Side-chain swaps in a minibinder against a Microbulbifer esterase domain protein

The target was the SGNH hydrolase-type esterase domain-containing protein from Microbulbifer.

Target sequence: MAERIPRKIVFIGSSSIYGRGDTELGGFVQRFRFHFEPMNPKNLVYSLGVFGENVKALALRISSELPPRSPHLIGIYPGFNDICRIGGAKANTEVALKVFRNEMLNLLQISKMLAPTFVMTGIPFDEQRTTPFLKSDSYFFRSDAKVYSQVVREVASLEAVPILDFDLLWRDREISNLLAEDGLHASPSGHQLLFKQTWNFVSKNYF

Starting binder sequence: SDEEDDQLVEELFKIVEILDKLYKKYGEGEKLTDEAYDLLQETMKAHGNEDKEEKQALLEEIAEEIEELYERAIELKNELE

This is the structural model for those sequences.
Amino acid sequence: MAERIPRKIVFIGSSSIYGRGDTELGGFVQRFRFHFEPMNPKNLVYSLGVFGENVKALALRISSELPPRSPHLIGIYPGFNDICRIGGAKANTEVALKVFRNEMLNLLQISKMLAPTFVMTGIPFDEQRTTPFLKSDSYFFRSDAKVYSQVVREVASLEAVPILDFDLLWRDREISNLLAEDGLHASPSGHQLLFKQTWNFVSKNYF
Amino acid sequence: SDEEDDQLVEELFKIVEILDKLYKKYGEGEKLTDEAYDLLQETMKAHGNEDKEEKQALLEEIAEEIEELYERAIELKNELE
């Protein structure tokens, strides 16, 4: 029996879902939309990105924002705002690790009740440009990202949710041209790679 | 340093994987999982410590607590299986 192609795909998450860093085409979700929607008049791609959002804020809105869009497939991108250390390098991460794990479990459980769901990890970033981030008092460390990305993998496994693991896919790749000047977000070429990897993952697993 | 911190994190996630399997199968191990995440948080905090002697002492204490947690996780697994 042939699988039904999801016609309504909703991406929800933080800055990369918003499209931060892609000054050319507005982000990998928008690139996905431009590719997918022309293929069929029933195809819809929703981008529910909030710049600067952590998983606690995402959890507050997911139950109200997903159902009105009648999703057939949901992609969740928590991003890295949770690992941000505000006020100095020795500050705590914005969201404590146990809170992050519990909110990720909650997000996946809610999303799975509505539609097939997959989760994404964040990309490797250039720590030299994120310690501090943009000459601010905010810091992003690769060591924190490693731990929180592994939590995403563990929670995805526990909830039997497929994972699009950008952290792994980019690990051994030269990424200097794939990062925006802030060293944290993907550049336009980085977003093109994210789009291609997302298209391959979605088409392979859900088409 | 970074290599030692990475090893402790890897060991803790191996314990988490054992406990997650026990939870899926038996509904048990949540307390030990909480302790594993507490130790993960402590490891992250020690990583940011610029005092090399204090950092070393913290990581050595964490390593001992990881070994104890692992033994308790295996003990729980043996009791359930």

All structures and changes in binding described here were computed, not measured.

The first trial, T33Y/H47N, altered the binder's second helix, where Thr33 grazed target Arg101 and His47 had no lasting partner. Predicted affinity decreased sharply. Tyr33 lay against Arg101 and hydrogen-bonded to it, Asn47 brushed target Ser143, and binder Glu50 lost its salt bridge to target Lys90. These contacts did not readily explain so large a loss.

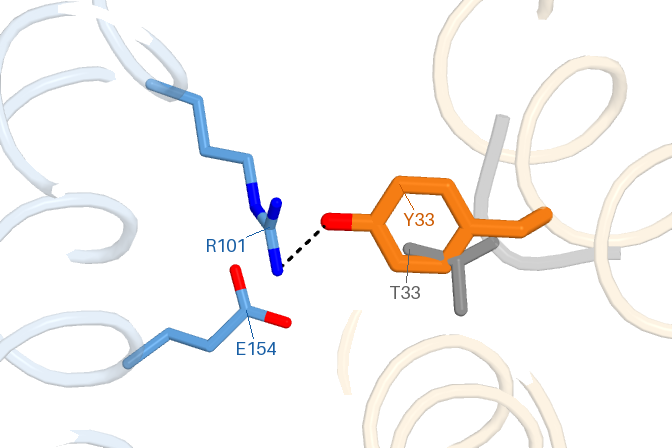
T33Y beside target Arg101 and Glu154, with the old side chain in gray, the new one in orange and target residues in blue. In every panel, a dashed line is a polar contact in that particular model; the discussion ignores those that don't recur across predictions.

F13N/M44W replaced binder Phe13, which rested on target Val147, Gln150, Val151 and Glu154, and Met44, which met target Val147 and Tyr148. The variant ranked far lower than the start. It could not be placed reliably on the target. Asparagine may have covered the largely nonpolar patch poorly, or tryptophan may have been too bulky.

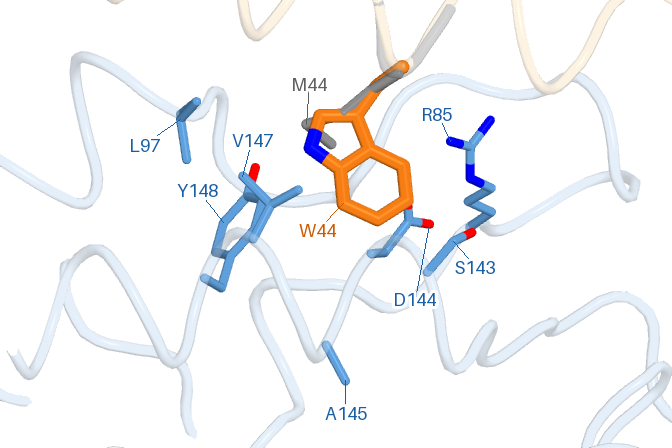
M44W, overlaid on the earlier design's pose, near target Leu97, Val147 and Tyr148.

D6A removed a first-helix aspartate that formed a salt bridge with target Lys146. Predicted affinity was essentially unchanged. Ala6 made no persistent contact, suggesting that the bridge contributed little.

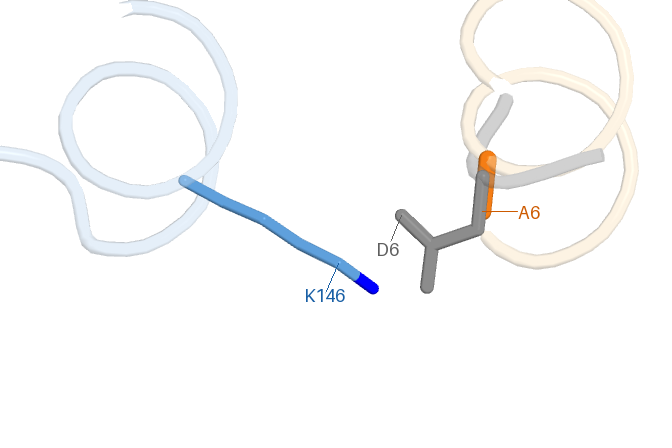
D6A beside target Lys146.

In Y23E/K24I, the original Tyr23 skimmed target Leu158, while Lys24 leaned on that leucine and hydrogen-bonded to the backbone of target Ser157. The pair scored level with the start. Glu23 had no regular partner, and Ile24 kept only the Leu158 contact, so the hydrogen bond appeared dispensable.

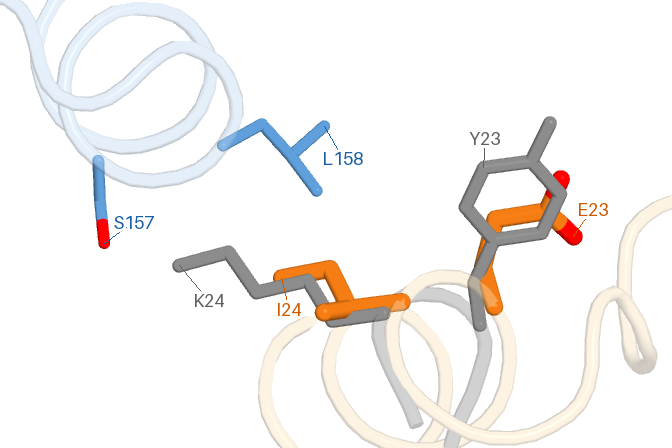
Y23E/K24I beside target Ser157 and Leu158.

D34Y exchanged a second-helix aspartate in glancing contact with target Lys98. The ranking hardly moved. Tyr34 settled against Lys98 and hydrogen-bonded to target Asn102, but these added contacts brought no evident benefit.

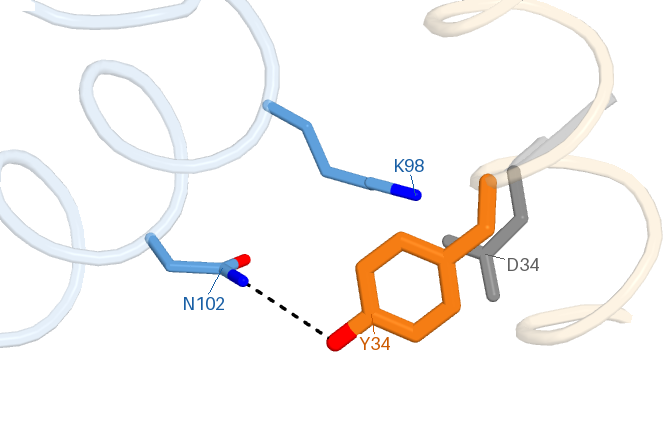
D34Y with target Lys98 and Asn102.

K24R/L40K changed binder Lys24, next to target Ser157 and Leu158, together with Leu40, which sat against target Leu97. The swaps were predicted to destabilize the complex severely. No dependable binding arrangement emerged. A charge against nonpolar Leu97 seemed the likelier cause, since position 24 had tolerated isoleucine, but neither swap was tested alone.

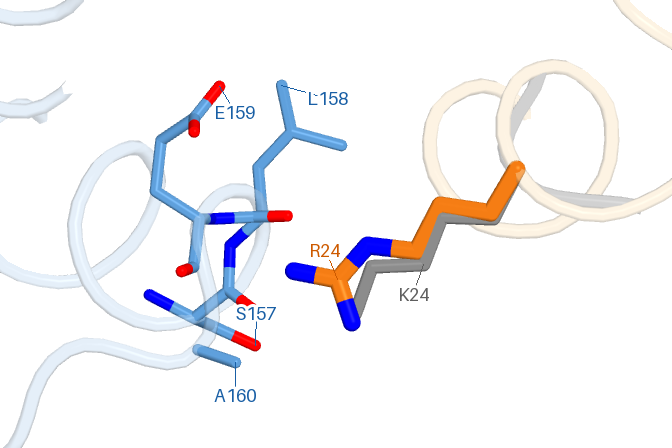
K24R, superimposed on the earlier design's pose, near target Ser157, Leu158, Glu159 and Ala160.

T33E/Y37D introduced acids at binder Thr33, on the fringe of target Arg101, and Tyr37, which spanned target Leu97, Lys98, Arg101 and Val151. The variant scored below the start. Both acids formed salt bridges with Arg101, but Asp37 did not reach Val151. Among other shifts, binder Asp20 and Glu50 lost touch with target Leu158 and Lys90, respectively. Charge pairing probably could not replace the broad surface of the aromatic ring.

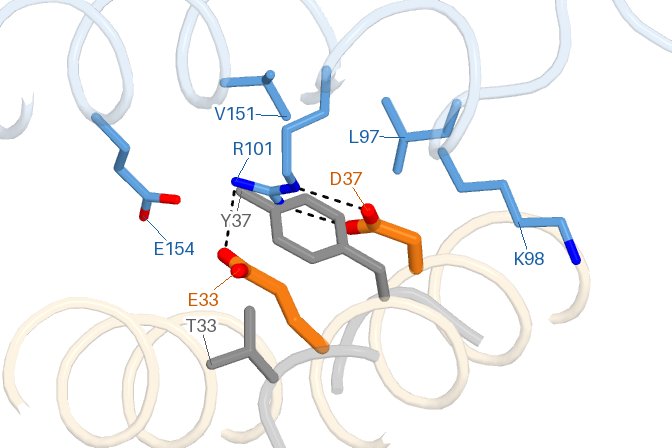
T33E/Y37D with target Leu97, Lys98, Arg101 and Val151.

D6G returned to the binder aspartate paired with target Lys146. No appreciable change in affinity was predicted. Gly6 left the target unengaged, as alanine had, again implying a dispensable salt bridge.

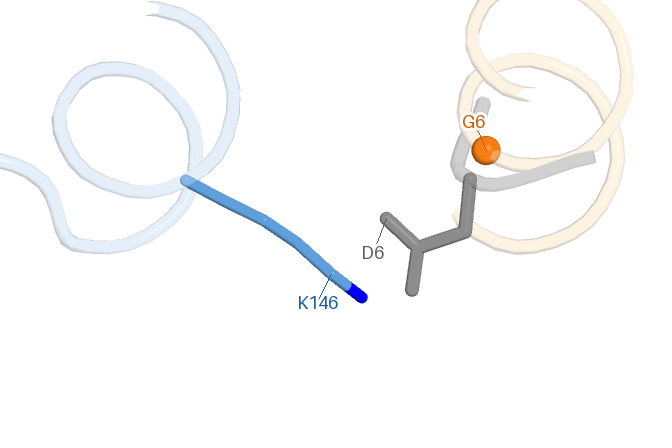
D6G beside target Lys146.

F13L substituted leucine for the binder ring lying across target Val147, Gln150, Val151 and Glu154. The swap was expected to reduce affinity. Leu13 retained only Gln150, and new contacts elsewhere, including a salt bridge from binder Glu10 to target Lys146, did not compensate. Nonpolar character alone was apparently insufficient without the reach to cover the valines.

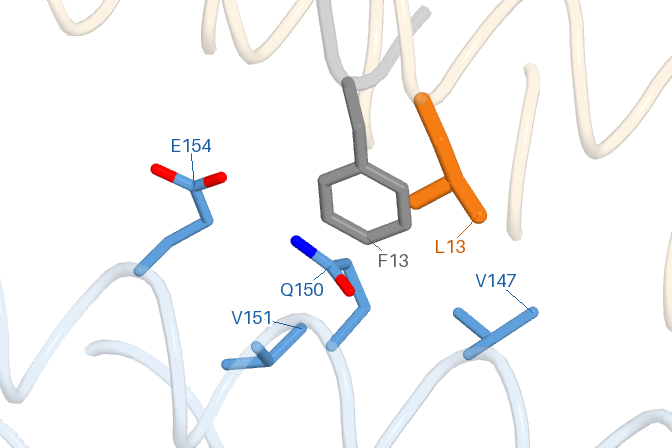
F13L against target Val147, Gln150, Val151 and Glu154.

E17R reversed the charge of a first-helix glutamate that lay close to the likewise negative target Glu154. Predicted affinity increased, and the variant became the best design so far, on which the following trials were built. Arg17 lay along Glu154 and formed a salt bridge with it, presumably turning repulsion into attraction.

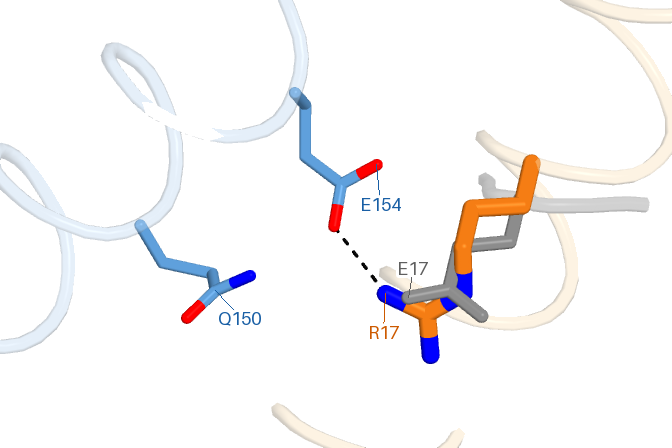
E17R with target Gln150 and Glu154.

D6S/F13N replaced the binder aspartate facing target Lys146 and the phenylalanine covering the patch around target Val147 and Val151. It ranked far lower than the best design so far. The modelled placement was too uncertain to assign contacts. Because position 6 had accepted alanine and glycine, whereas even leucine had cost ground at position 13, loss of the ring was the probable cause.

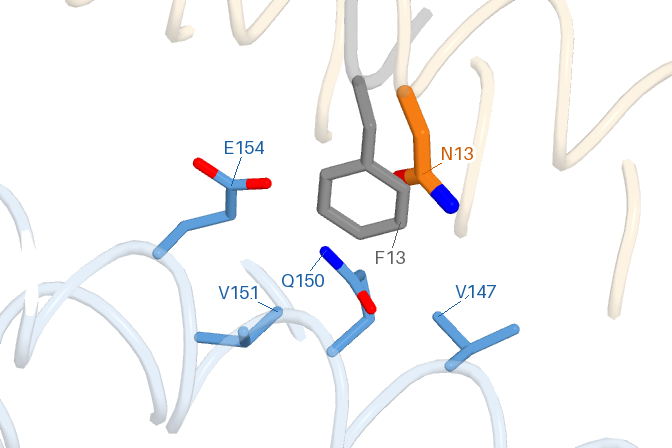
F13N near target Val147, Gln150, Val151 and Glu154.

V9I/N78D involved binder Val9, now only lightly touching target Val147, and Asn78, a third-helix residue without a target partner. The variant scored about the same as the best design so far. Ile9 fitted more closely against Val147 and Asp78 stayed unengaged, so the extra packing seemed to matter little.

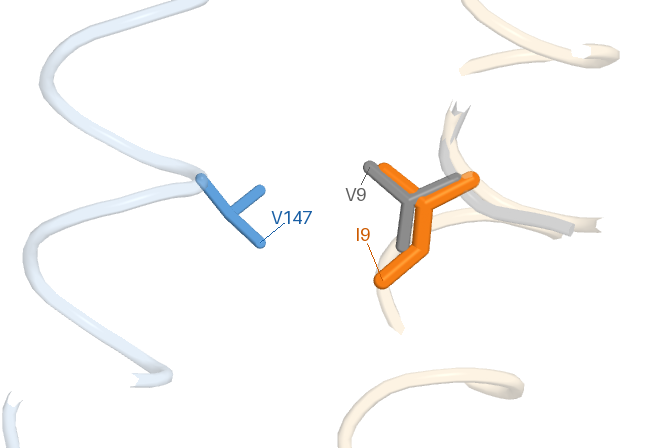
V9I beside target Val147.

R17H/D34P exchanged the binder arginine paired with target Glu154 and the aspartate now resting on target Lys98. Predicted affinity decreased steeply. No trustworthy pose was obtained. Histidine, shorter and mostly neutral, would probably forfeit the salt bridge, and proline could distort the second helix, but their effects could not be separated.

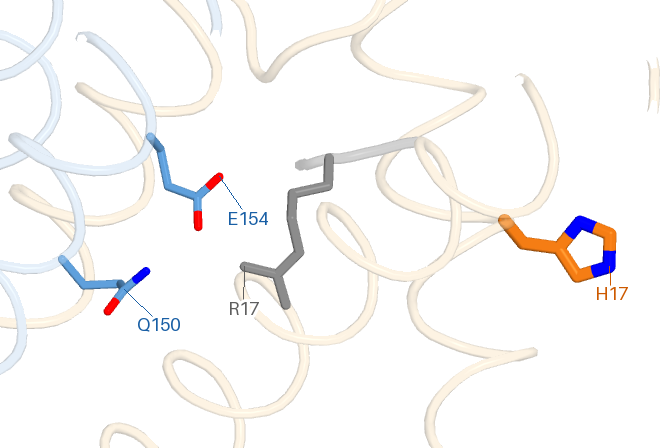
R17H, laid onto the earlier design's pose, near target Gln150 and Glu154.

G48V added a side chain at binder Gly48, a second-helix position with no sustained target contact. The ranking stayed much the same. Val48 met target Arg85 and Phe141, and binder His47 engaged target Ser143, while binder Glu50 lost its salt bridge to target Lys90. Gains and losses may have cancelled.

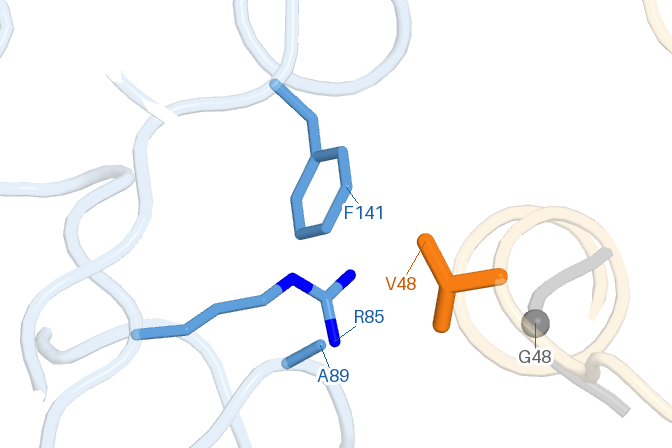
G48V with target Arg85, Ala89 and Phe141.

L40W enlarged the binder leucine that abutted target Leu97. This single swap was predicted to destabilize the complex greatly. The binder no longer adopted a well-defined position, plausibly because the indole ring could not fit the space that leucine had filled.

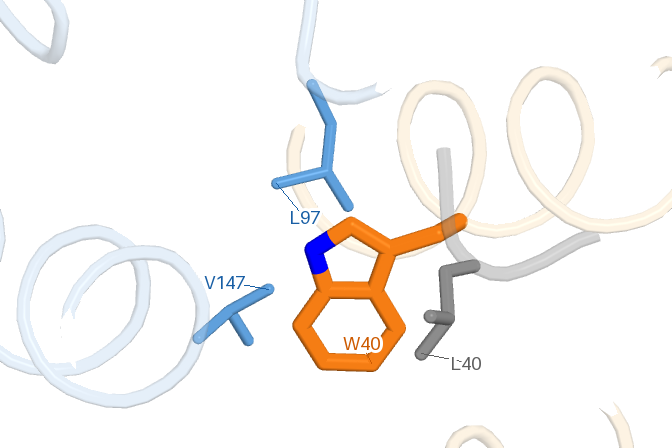
L40W near target Leu97 and Val147.

K45D/E65K reversed charges on the binder's second and third helices, where neither Lys45 nor Glu65 had consistently touched the target. The pair was expected to enhance affinity and was carried forward alongside E17R. Asp45 formed a salt bridge with target Arg85, whereas Lys65 found no target partner. Binder Met44 traded target Asp144 for Leu97, binder His47 met target Ser143, and the bridge from binder Glu50 to target Lys90 disappeared. The new charge pair was the most direct explanation, although no variant isolated it.

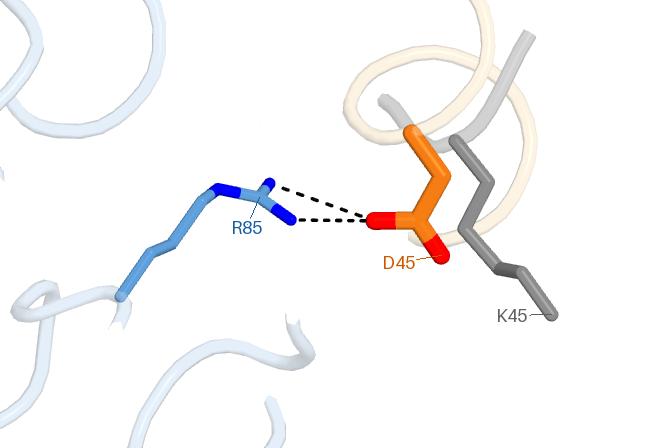
K45D beside target Arg85.

G48V was then tried in this new background, where Gly48 just reached target Ala89. Predicted affinity held steady, and the swap was not kept. Val48 nestled against target Ala89 and Phe141, suggesting that added nonpolar contact at this edge was worth little.

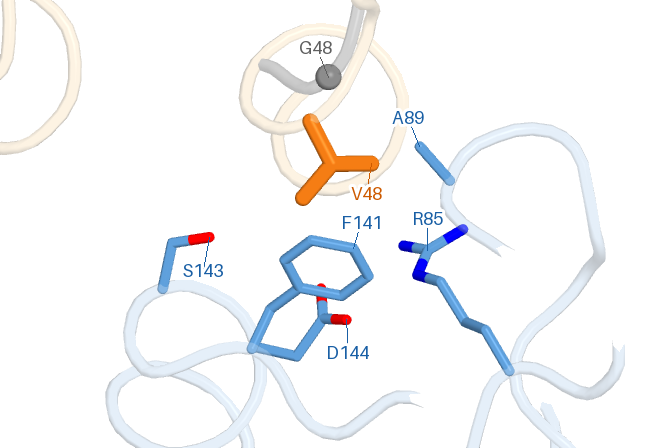
G48V among target Arg85, Ala89, Phe141, Ser143 and Asp144.

The best design overall carried E17R/K45D/E65K. It ranked far higher than the start, and its interface was predicted with confidence.

Final binder sequence: SDEEDDQLVEELFKIVRILDKLYKKYGEGEKLTDEAYDLLQETMDAHGNEDKEEKQALLEEIAEKIEELYERAIELKNELE

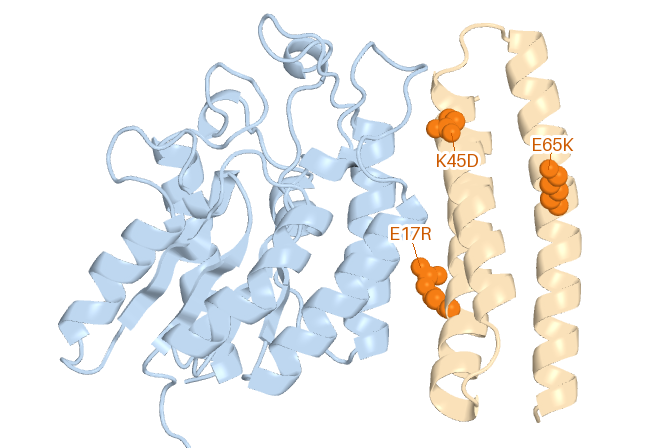
The final complex, with the target in pale blue, the binder in pale orange and the E17R/K45D/E65K side chains as orange spheres.

Taken together, the predictions favored a binder whose first two helices covered the target's nonpolar Leu97, Val147, Tyr148 and Val151. Single swaps supported phenylalanine at binder position 13 and a moderately sized nonpolar residue, leucine, at 40. The case for tyrosine at 37 and methionine at 44 rested on their contacts and on paired swaps. Around this core, the predictions preferred complementary charges: arginine at 17 opposite target Glu154 and, less certainly, aspartate at 45 opposite target Arg85. Binder positions 6, 9, 23, 24, 34 and 48 each tolerated at least one swap without gain. The changes to avoid were a smaller side chain at 13 and a bulky one at 40, and probably also a charge at 40, loss of the ring at 37 and proline within the second helix.